Nanobody mutations against an archaeal CRM domain protein

The surface covered by this nanobody was a patch of helices and adjoining loops on a CRM domain-containing protein from Archaea. It combined acidic side chains, a histidine, several small polar residues and a few hydrophobic ones. Every structure and binding outcome described here came from computational prediction, with nothing measured.

Target sequence: MMDKVVLGRLALDIPVSVQVGKNGISDALLKELGILLKKRKLIKVRLLRSFLGTSEKKETIEHLATVTQSQVVFARGNTFALYREKL

Starting nanobody: QVQLVESGGGSVQAGGSLRLSCAASGNTIGIYAMGWFRQAPGKEREGVAALLTYNGKTYYADSVKGRFTVSLDNAKNTVYLQMNSLKPEDTALYYCAAGKTPTRNNKLSPSSYNYWGQGTQVTVSA

Backbone model:
């Protein structure tokens, strides 16, 4: 098990792997997140302005973490990182 | 996509109770919120109750607080509306709705929902 502080620090150094735009929380997005979390465990996601124009940031982050069975280990501005310890 | 099927509507005397059910099928994993709406003849559709799937938080219209309870059975992908102390003013066609994206609109706004059932009639006689 890795410390949340360590995971947050690691997330600073990784690139954004997934962006969420005008298509919102699609089934394709959820599938992509699942695949990336299984493969990499730690991923960084950006919420684009086209998404945030109509959608709530905090609830989106929590909803995505719940649906993907992951935890939020970093959140700053419109970017956050999800970590899934179990495969 | 998501399909929603309501059931449990009917006629009841004022003061009575009914329980509505809404079964969700199709691609349900990403559902963020489920809600109940109603529309009486000549009126606009109004939000009655809503539930967020990720944290279980519920929302109610002032007109039904204390009388109606929304709940979710995750195992059956079914949301319920328990309606107690029914009044003639509750007479309406009741719709189930689901949304997959947290919108900025309030949770009782129709614009927060993308998928809709066909509705089930509730009639409350004096």
């Amino acid at each position: 098990m890795m410390d949340k502080v360590v995971l947050g620090r690691l997330a600073l150094d990784i690139p954004v792997s997934v962006q969420v735009g005008k298509n919102g929380i699609s089934d394709a997005l959820l599938k992509e997140l699942g695949i990336l979390l299984k493969k990499r465990k730690l991923i960084k996601v950006r919420l684009l302005r086209s998404f945030l124009g109509t959608s709530e940031k905090k609830e989106t982050i929590e909803h995505l973490a719940t649906v993907t069975q992951s935890q939020v280990v970093f959140a700053r501005g419109n970017t956050f990182a999800l970590y899934r310890e179990k495969l | 996509q998501v399909q929603l099927v309501e059931s449990g509507g009917g006629s009841v005397q004022a003061g009575g109770s009914l329980r509505l059910s809404c079964a969700a099928s199709g691609n349900t994993i990403g559902i963020y919120a489920m809600g109940w709406f109603r529309q009486a003849p000549g009126k606009e559709r109004e939000g009655v109750a809503a539930l967020l799937t990720y944290n279980g938080k519920t929302y109610y219209a002032d007109s039904v607080k204390g009388r109606f309870t929304v709940s979710l059975d995750n195992a059956k992908n079914t949301v319920y509306l328990q309606m107690n102390s029914l009044k003639p003013e509750d007479t309406a066609l009741y719709y189930c709705a689901a949304g997959k994206t947290p919108t900025r609109n309030n949770k009782l706004s129709p614009s927060s929902y993308n998928y809709w059932g066909q509705g089930t009639q509730v009639t409350v006689s004096a």

Numbering runs sequentially along each chain, without an antibody numbering scheme. All mutations were in the nanobody, and each round was compared with the working design, meaning the best one up to that point.

Round 1. T103S and K107H, both in CDR3, were predicted to be very harmful, and the model could no longer place the nanobody with confidence. Its Thr103 had only grazed the target, whereas its Lys107 had formed a salt bridge with target Glu59. Histidine is shorter and mostly uncharged, so losing that bridge was a plausible cause, though the two mutations were not separated.

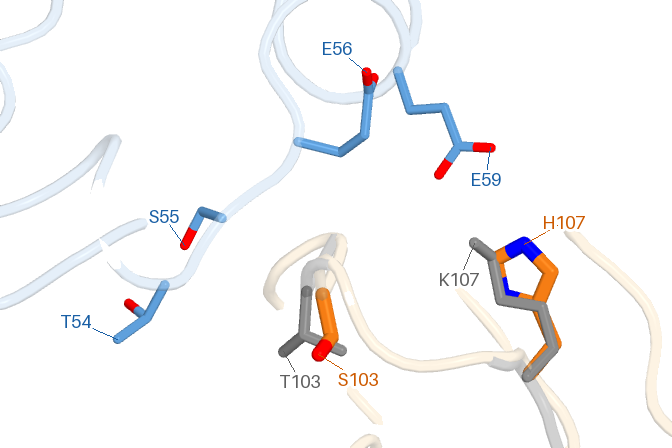
T103S and K107H near target Thr54, Ser55, Glu56 and Glu59, with old side chains gray, new ones orange and target residues blue. Each close-up shows one of several predicted models, with close polar atoms joined by dashes; the discussion ignores those that don't recur across predictions.

Round 2. P102L in CDR3 was also predicted to be very harmful, leaving no reliable complex. The proline had rested against target Glu59, Thr60 and His63 while making a main-chain hydrogen bond with Glu56. Leucine is bulkier and lacks the ring that restrains the backbone, so both fit and loop shape may have suffered.

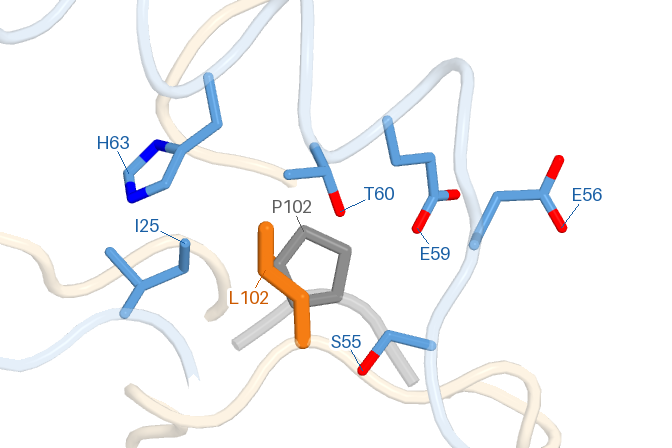
P102L with target Glu56, Glu59, Thr60 and His63.

Round 3. T103R, on its own, was predicted to be helpful. Where threonine had only brushed the target, arginine made a hydrogen bond to target Thr54. Its reach probably allowed this, and its positive charge may have suited the nearby acidic residues, although no salt bridge appeared. Arg103 entered the working design.

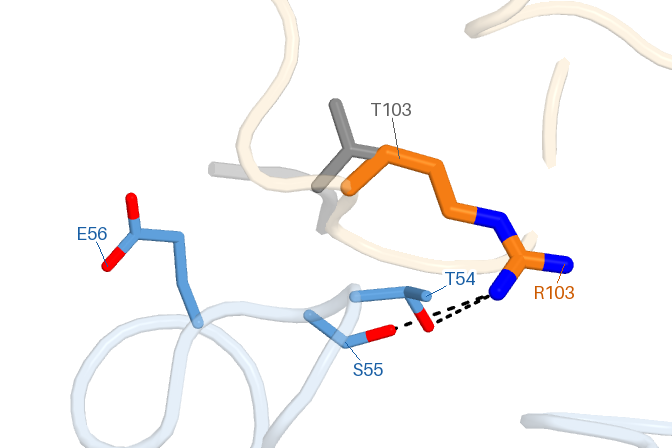
T103R beside target Thr54, Ser55 and Glu56.

Round 4. For R103K with R104G, the prediction was severe harm, with no trustworthy binding position. The nanobody's Arg103 had bonded to target Thr54. Its Arg104 had hydrogen-bonded to the backbone of target Leu52, Thr54 and Ser55 and lain against Thr54 through Glu56. Lysine offers fewer hydrogen-bond donors, while glycine removes the side chain and loosens the loop, so either could have contributed.

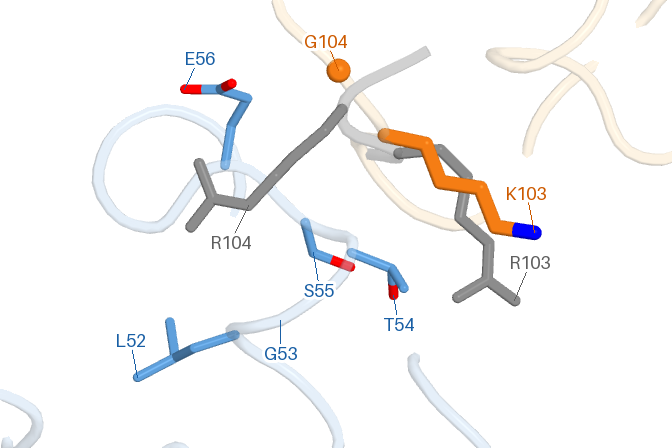
R103K and R104G along target Leu52 through Glu56.

Round 5. I29T in CDR1 and P102A in CDR3 were together predicted to be harmful. Nanobody position 29 stayed peripheral, trading a faint contact with target Val67 for faint ones with Asp27 and Leu30. Ala102 kept the main-chain bond to target Glu56 and the contact with Glu59 but lost Thr60. That suggested alanine underfilled the site, although a cost from Thr29 could not be excluded.

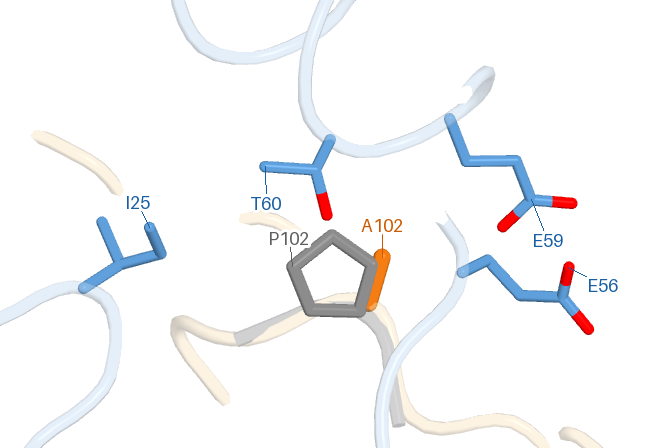
P102A with target Ile25, Glu56, Glu59 and Thr60.

Round 6. Combining G30I in CDR1 with R103T was predicted to be highly harmful, and no dependable complex emerged. The reversion removed the arginine that bonded to target Thr54, but the starting nanobody had docked with Thr103, which pointed to G30I as the larger problem. The glycine's backbone had hydrogen-bonded to target His63, a close approach that a branched side chain probably obstructed.

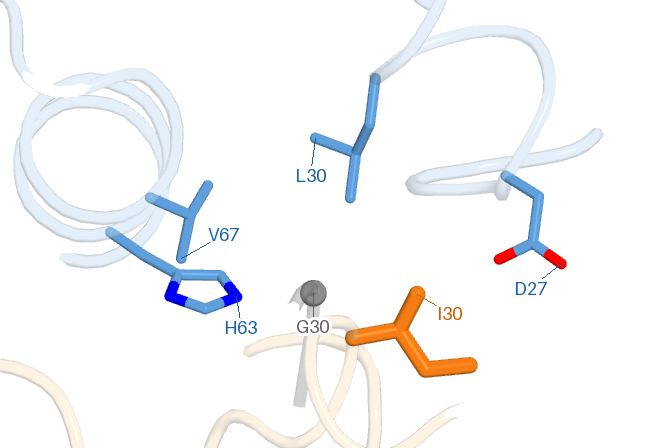
G30I near target Asp27, Leu30, His63 and Val67.

Round 7. R103T with R104S was predicted to be harmful. The nanobody's Thr103 again only skimmed the target. Its Ser104 kept the main-chain bond with target Thr54 but lost the bonds to the Leu52 and Ser55 backbone, along with the packing. Serine seemed too short to replace those contacts, though undoing Arg103 could itself explain the decline.

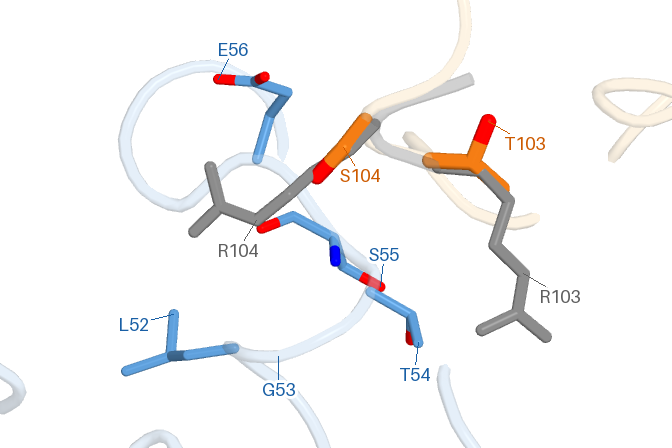
R103T and R104S along target Leu52 through Glu56.

Round 8. Y32H in CDR1 and Y54H in CDR2 came out as harmful in the prediction. The nanobody's His32 preserved the hydrogen bond to target Glu59 and the packing against Glu59 and His63. Its His54 still bonded to target Glu62 and touched Thr66, but no longer reached His63. Nanobody Lys100 even gained a backbone bond to target His63. With the hydrogen bonds retained, the smaller rings may simply have covered the helix less well.

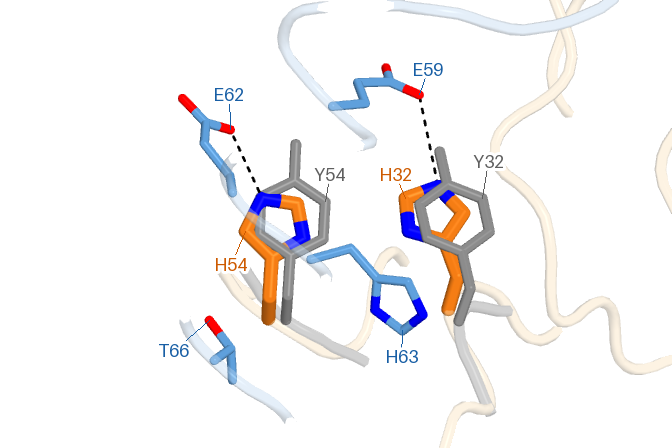
Y32H and Y54H against target Glu59, Glu62, His63 and Thr66.

Round 9. P102V was predicted to be very harmful, with no convincing placement of the nanobody. Proline had supplied the main-chain bond to target Glu56 and contacts with Glu59 and Thr60. Valine is close to it in size, so proline's particular shape and backbone restraint seemed to matter beyond volume alone.

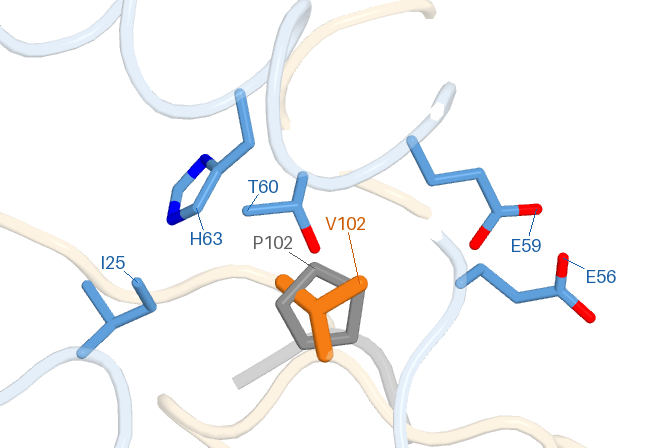
P102V with target Glu56, Glu59, Thr60 and His63.

Round 10. Y32F in CDR1 plus N106G in CDR3 was predicted to be helpful. The nanobody's Phe32 gave up the hydrogen bond to target Glu59 but kept its ring against Glu59 and His63, so the hydroxyl appeared dispensable. Position 106 had no lasting target contact before or after. The contacts did not explain the gain or assign it to either mutation, and both were carried forward.

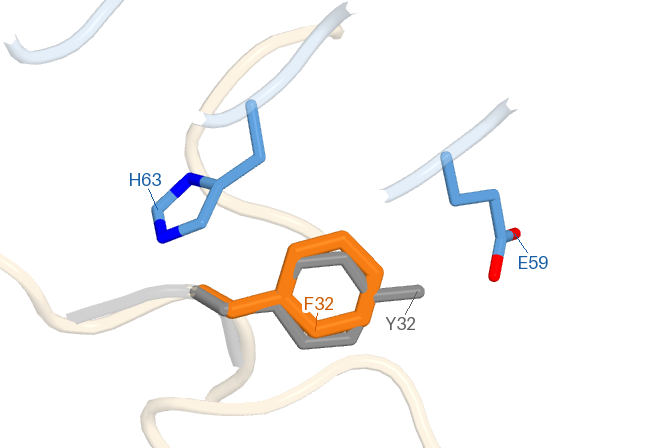
Y32F against target Glu59 and His63.

Round 11. Y54L in CDR2 was predicted to be harmful. Leucine still lay against target Glu62 and Thr66, but the hydrogen bond to Glu62 and the contact with His63 disappeared. Together with the earlier histidine variant, this suggested that a large aromatic side chain suited this part of the helix.

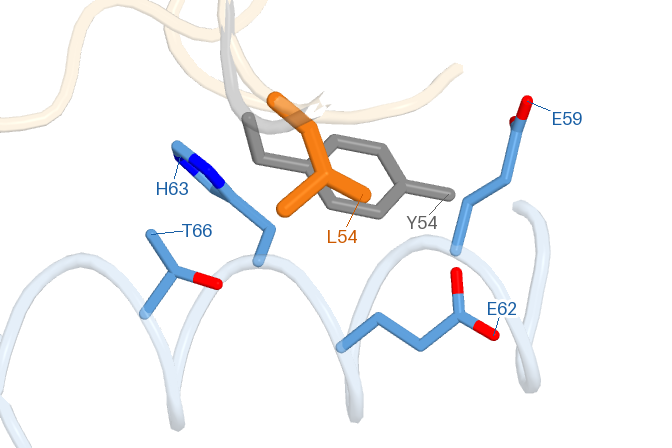
Y54L with target Glu59, Glu62, His63 and Thr66.

Round 12. I29P in CDR1 was predicted to be harmless but no improvement. A glancing contact with target Val67 gave way to equally faint ones with Asp27 and Leu30, as expected for a position at the edge of the interface. The working design kept Ile29.

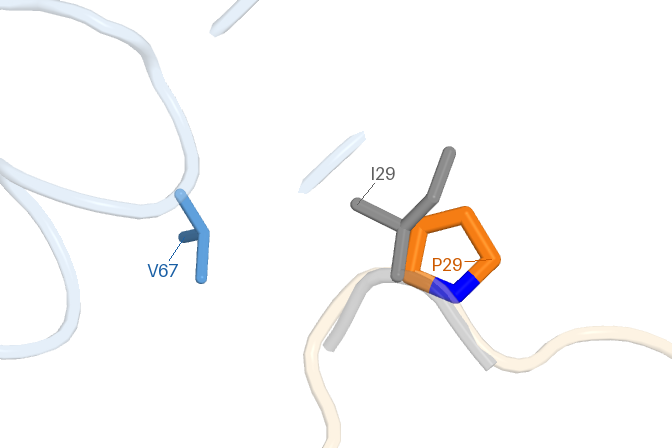
I29P near target Val67.

Round 13. T53H in CDR2 and G99Q in CDR3 were jointly predicted to be helpful. Neither position held a steady target contact before or after. Elsewhere, the nanobody's Pro102 regained contact with target His63, while its Arg104 stopped packing against target Thr54 and Ser55. A small shift in loop shape was a possible explanation, with neither mutation isolated. Both joined the working design.

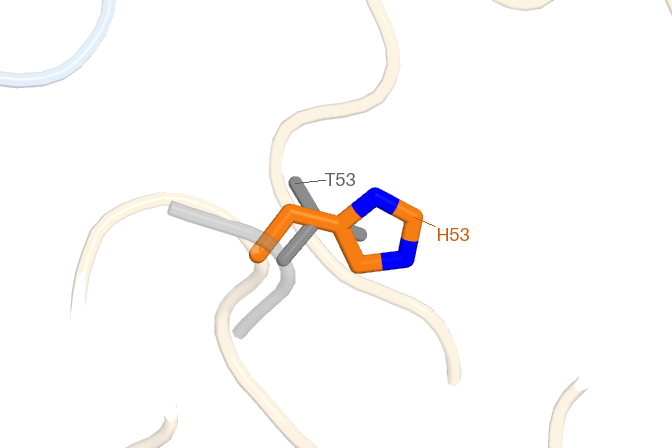
T53H, with no target residue close enough to be drawn.

Round 14. With P102H, the predicted effect was very harmful, and a confident complex was lost. Proline had been seated against target Glu59, Thr60 and His63, with its backbone bonded to Glu56. A larger, polar ring that does not restrain the main chain probably could not sit the same way.

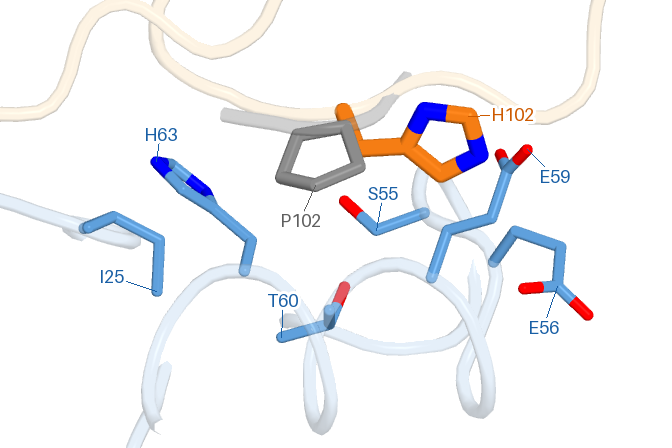
P102H among target Glu56, Glu59, Thr60 and His63.

Round 15. F32Y with P102I was predicted to be strongly harmful. The nanobody's Tyr32 restored the hydrogen bond to target Glu59 but packed only against His63. Its Ile102 still touched target Glu59, Thr60 and His63, yet its backbone bond moved from Glu56 to Ser55. Nanobody Thr101 lost its packing against target Ile25 and Phe51, and nanobody Lys100 lost its bond to target His63. Since Tyr32 had been accommodated earlier, displacement of CDR3 by isoleucine was the likelier cause.

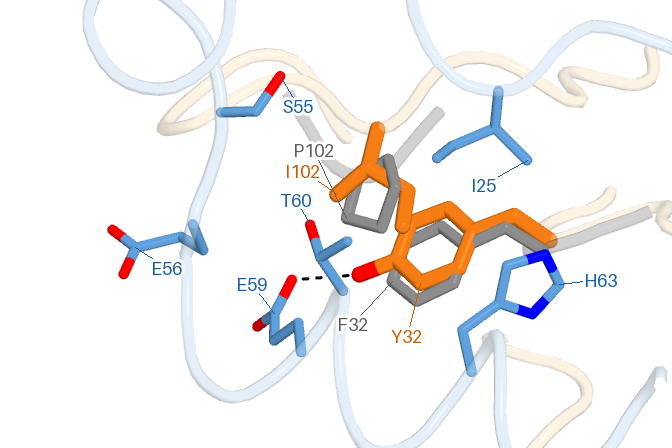
F32Y and P102I near target Ile25, Ser55, Glu56, Glu59 and His63.

Round 16. L52G in CDR2 and R103S in CDR3 were predicted to be very harmful as a pair. The nanobody's Leu52 had only grazed target Glu59, and glycine lost even that. Ser103 made neither of the hydrogen bonds that arginine by then formed with target Thr54 and Ser55. Nanobody Thr101 lost its packing against target Ile25, and nanobody Arg104 shifted its packing from target Glu56 to Thr54 and Ser55. The missing bonds probably mattered, but glycine may also have weakened CDR2.

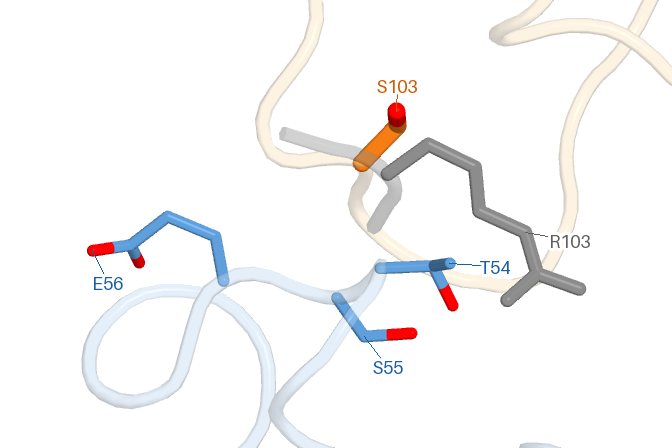
R103S beside target Thr54, Ser55 and Glu56.

Round 17. Two CDR1 mutations, I29L and F32K, were predicted to be severely harmful, leaving the binding position uncertain. The nanobody's Ile29 had only brushed target Val67, while its Phe32 had lain against target Glu59 and His63. Because position 29 had tolerated proline, losing the aromatic ring was the more likely problem, even though lysine's charge might seem suited to Glu59.

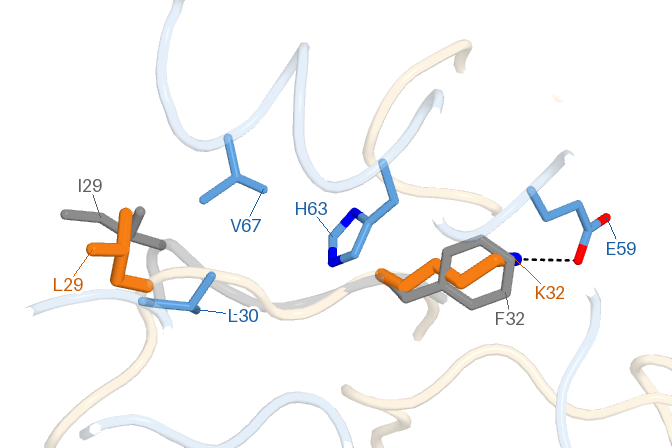
I29L and F32K near target Leu30, Glu59, His63 and Val67.

Round 18. I31V in CDR1 with L52I in CDR2 was predicted to be harmless, with essentially no change. The nanobody's Val31 grazed target His63 as isoleucine had, and its Ile52 dropped a marginal contact with target Glu59. These conservative swaps at the periphery were not kept.

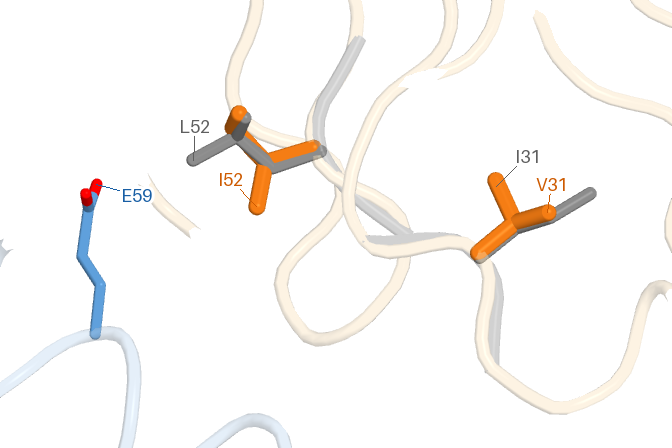
I31V and L52I with target Glu59.

The best design overall came from round 13 and carried Y32F, T53H, G99Q, T103R and N106G. It was predicted to be far better than the starting nanobody, with a confidently modelled interface.

Final nanobody: QVQLVESGGGSVQAGGSLRLSCAASGNTIGIFAMGWFRQAPGKEREGVAALLHYNGKTYYADSVKGRFTVSLDNAKNTVYLQMNSLKPEDTALYYCAAQKTPRRNGKLSPSSYNYWGQGTQVTVSA

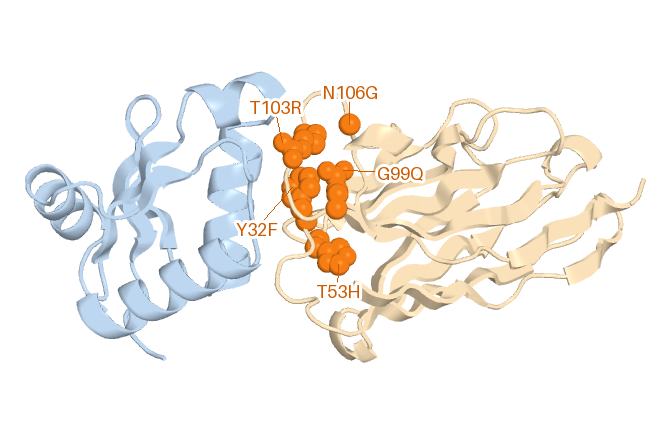
The whole final complex, with the target pale blue, the nanobody pale orange and side chains that differ from the start as orange spheres.

For this target, the predictions favored a closely fitted CDR3 centered on Pro102, lying against target Glu59, Thr60 and His63. Every design that replaced this proline fared worse. Next to it, they favored long hydrogen-bond donors, the nanobody's Arg103 and Arg104, along target Leu52 through Glu56, with the clearest evidence for Arg103. The nanobody's Lys100 and Lys107 paired with target Asp27 and Glu59, its Asn27 bonded to target Asp27, and its Thr101 met target Ile25 and Phe51, although none of these four was tested alone.

Against the helix bearing target Glu59 and His63, the predictions favored glycine at nanobody position 30 and large aromatic rings at 32 and 54. Neither Phe32 nor Tyr54 made a hydrogen bond in the final model, so their value probably lay mainly in packing. Peripheral nanobody positions 29, 31 and 52 accepted some substitutions without benefit. The changes to avoid, by these predictions, were replacing Pro102, adding bulk at 30, shortening the basic CDR3 side chains, and trading the rings at 32 and 54 for smaller or nonaromatic groups.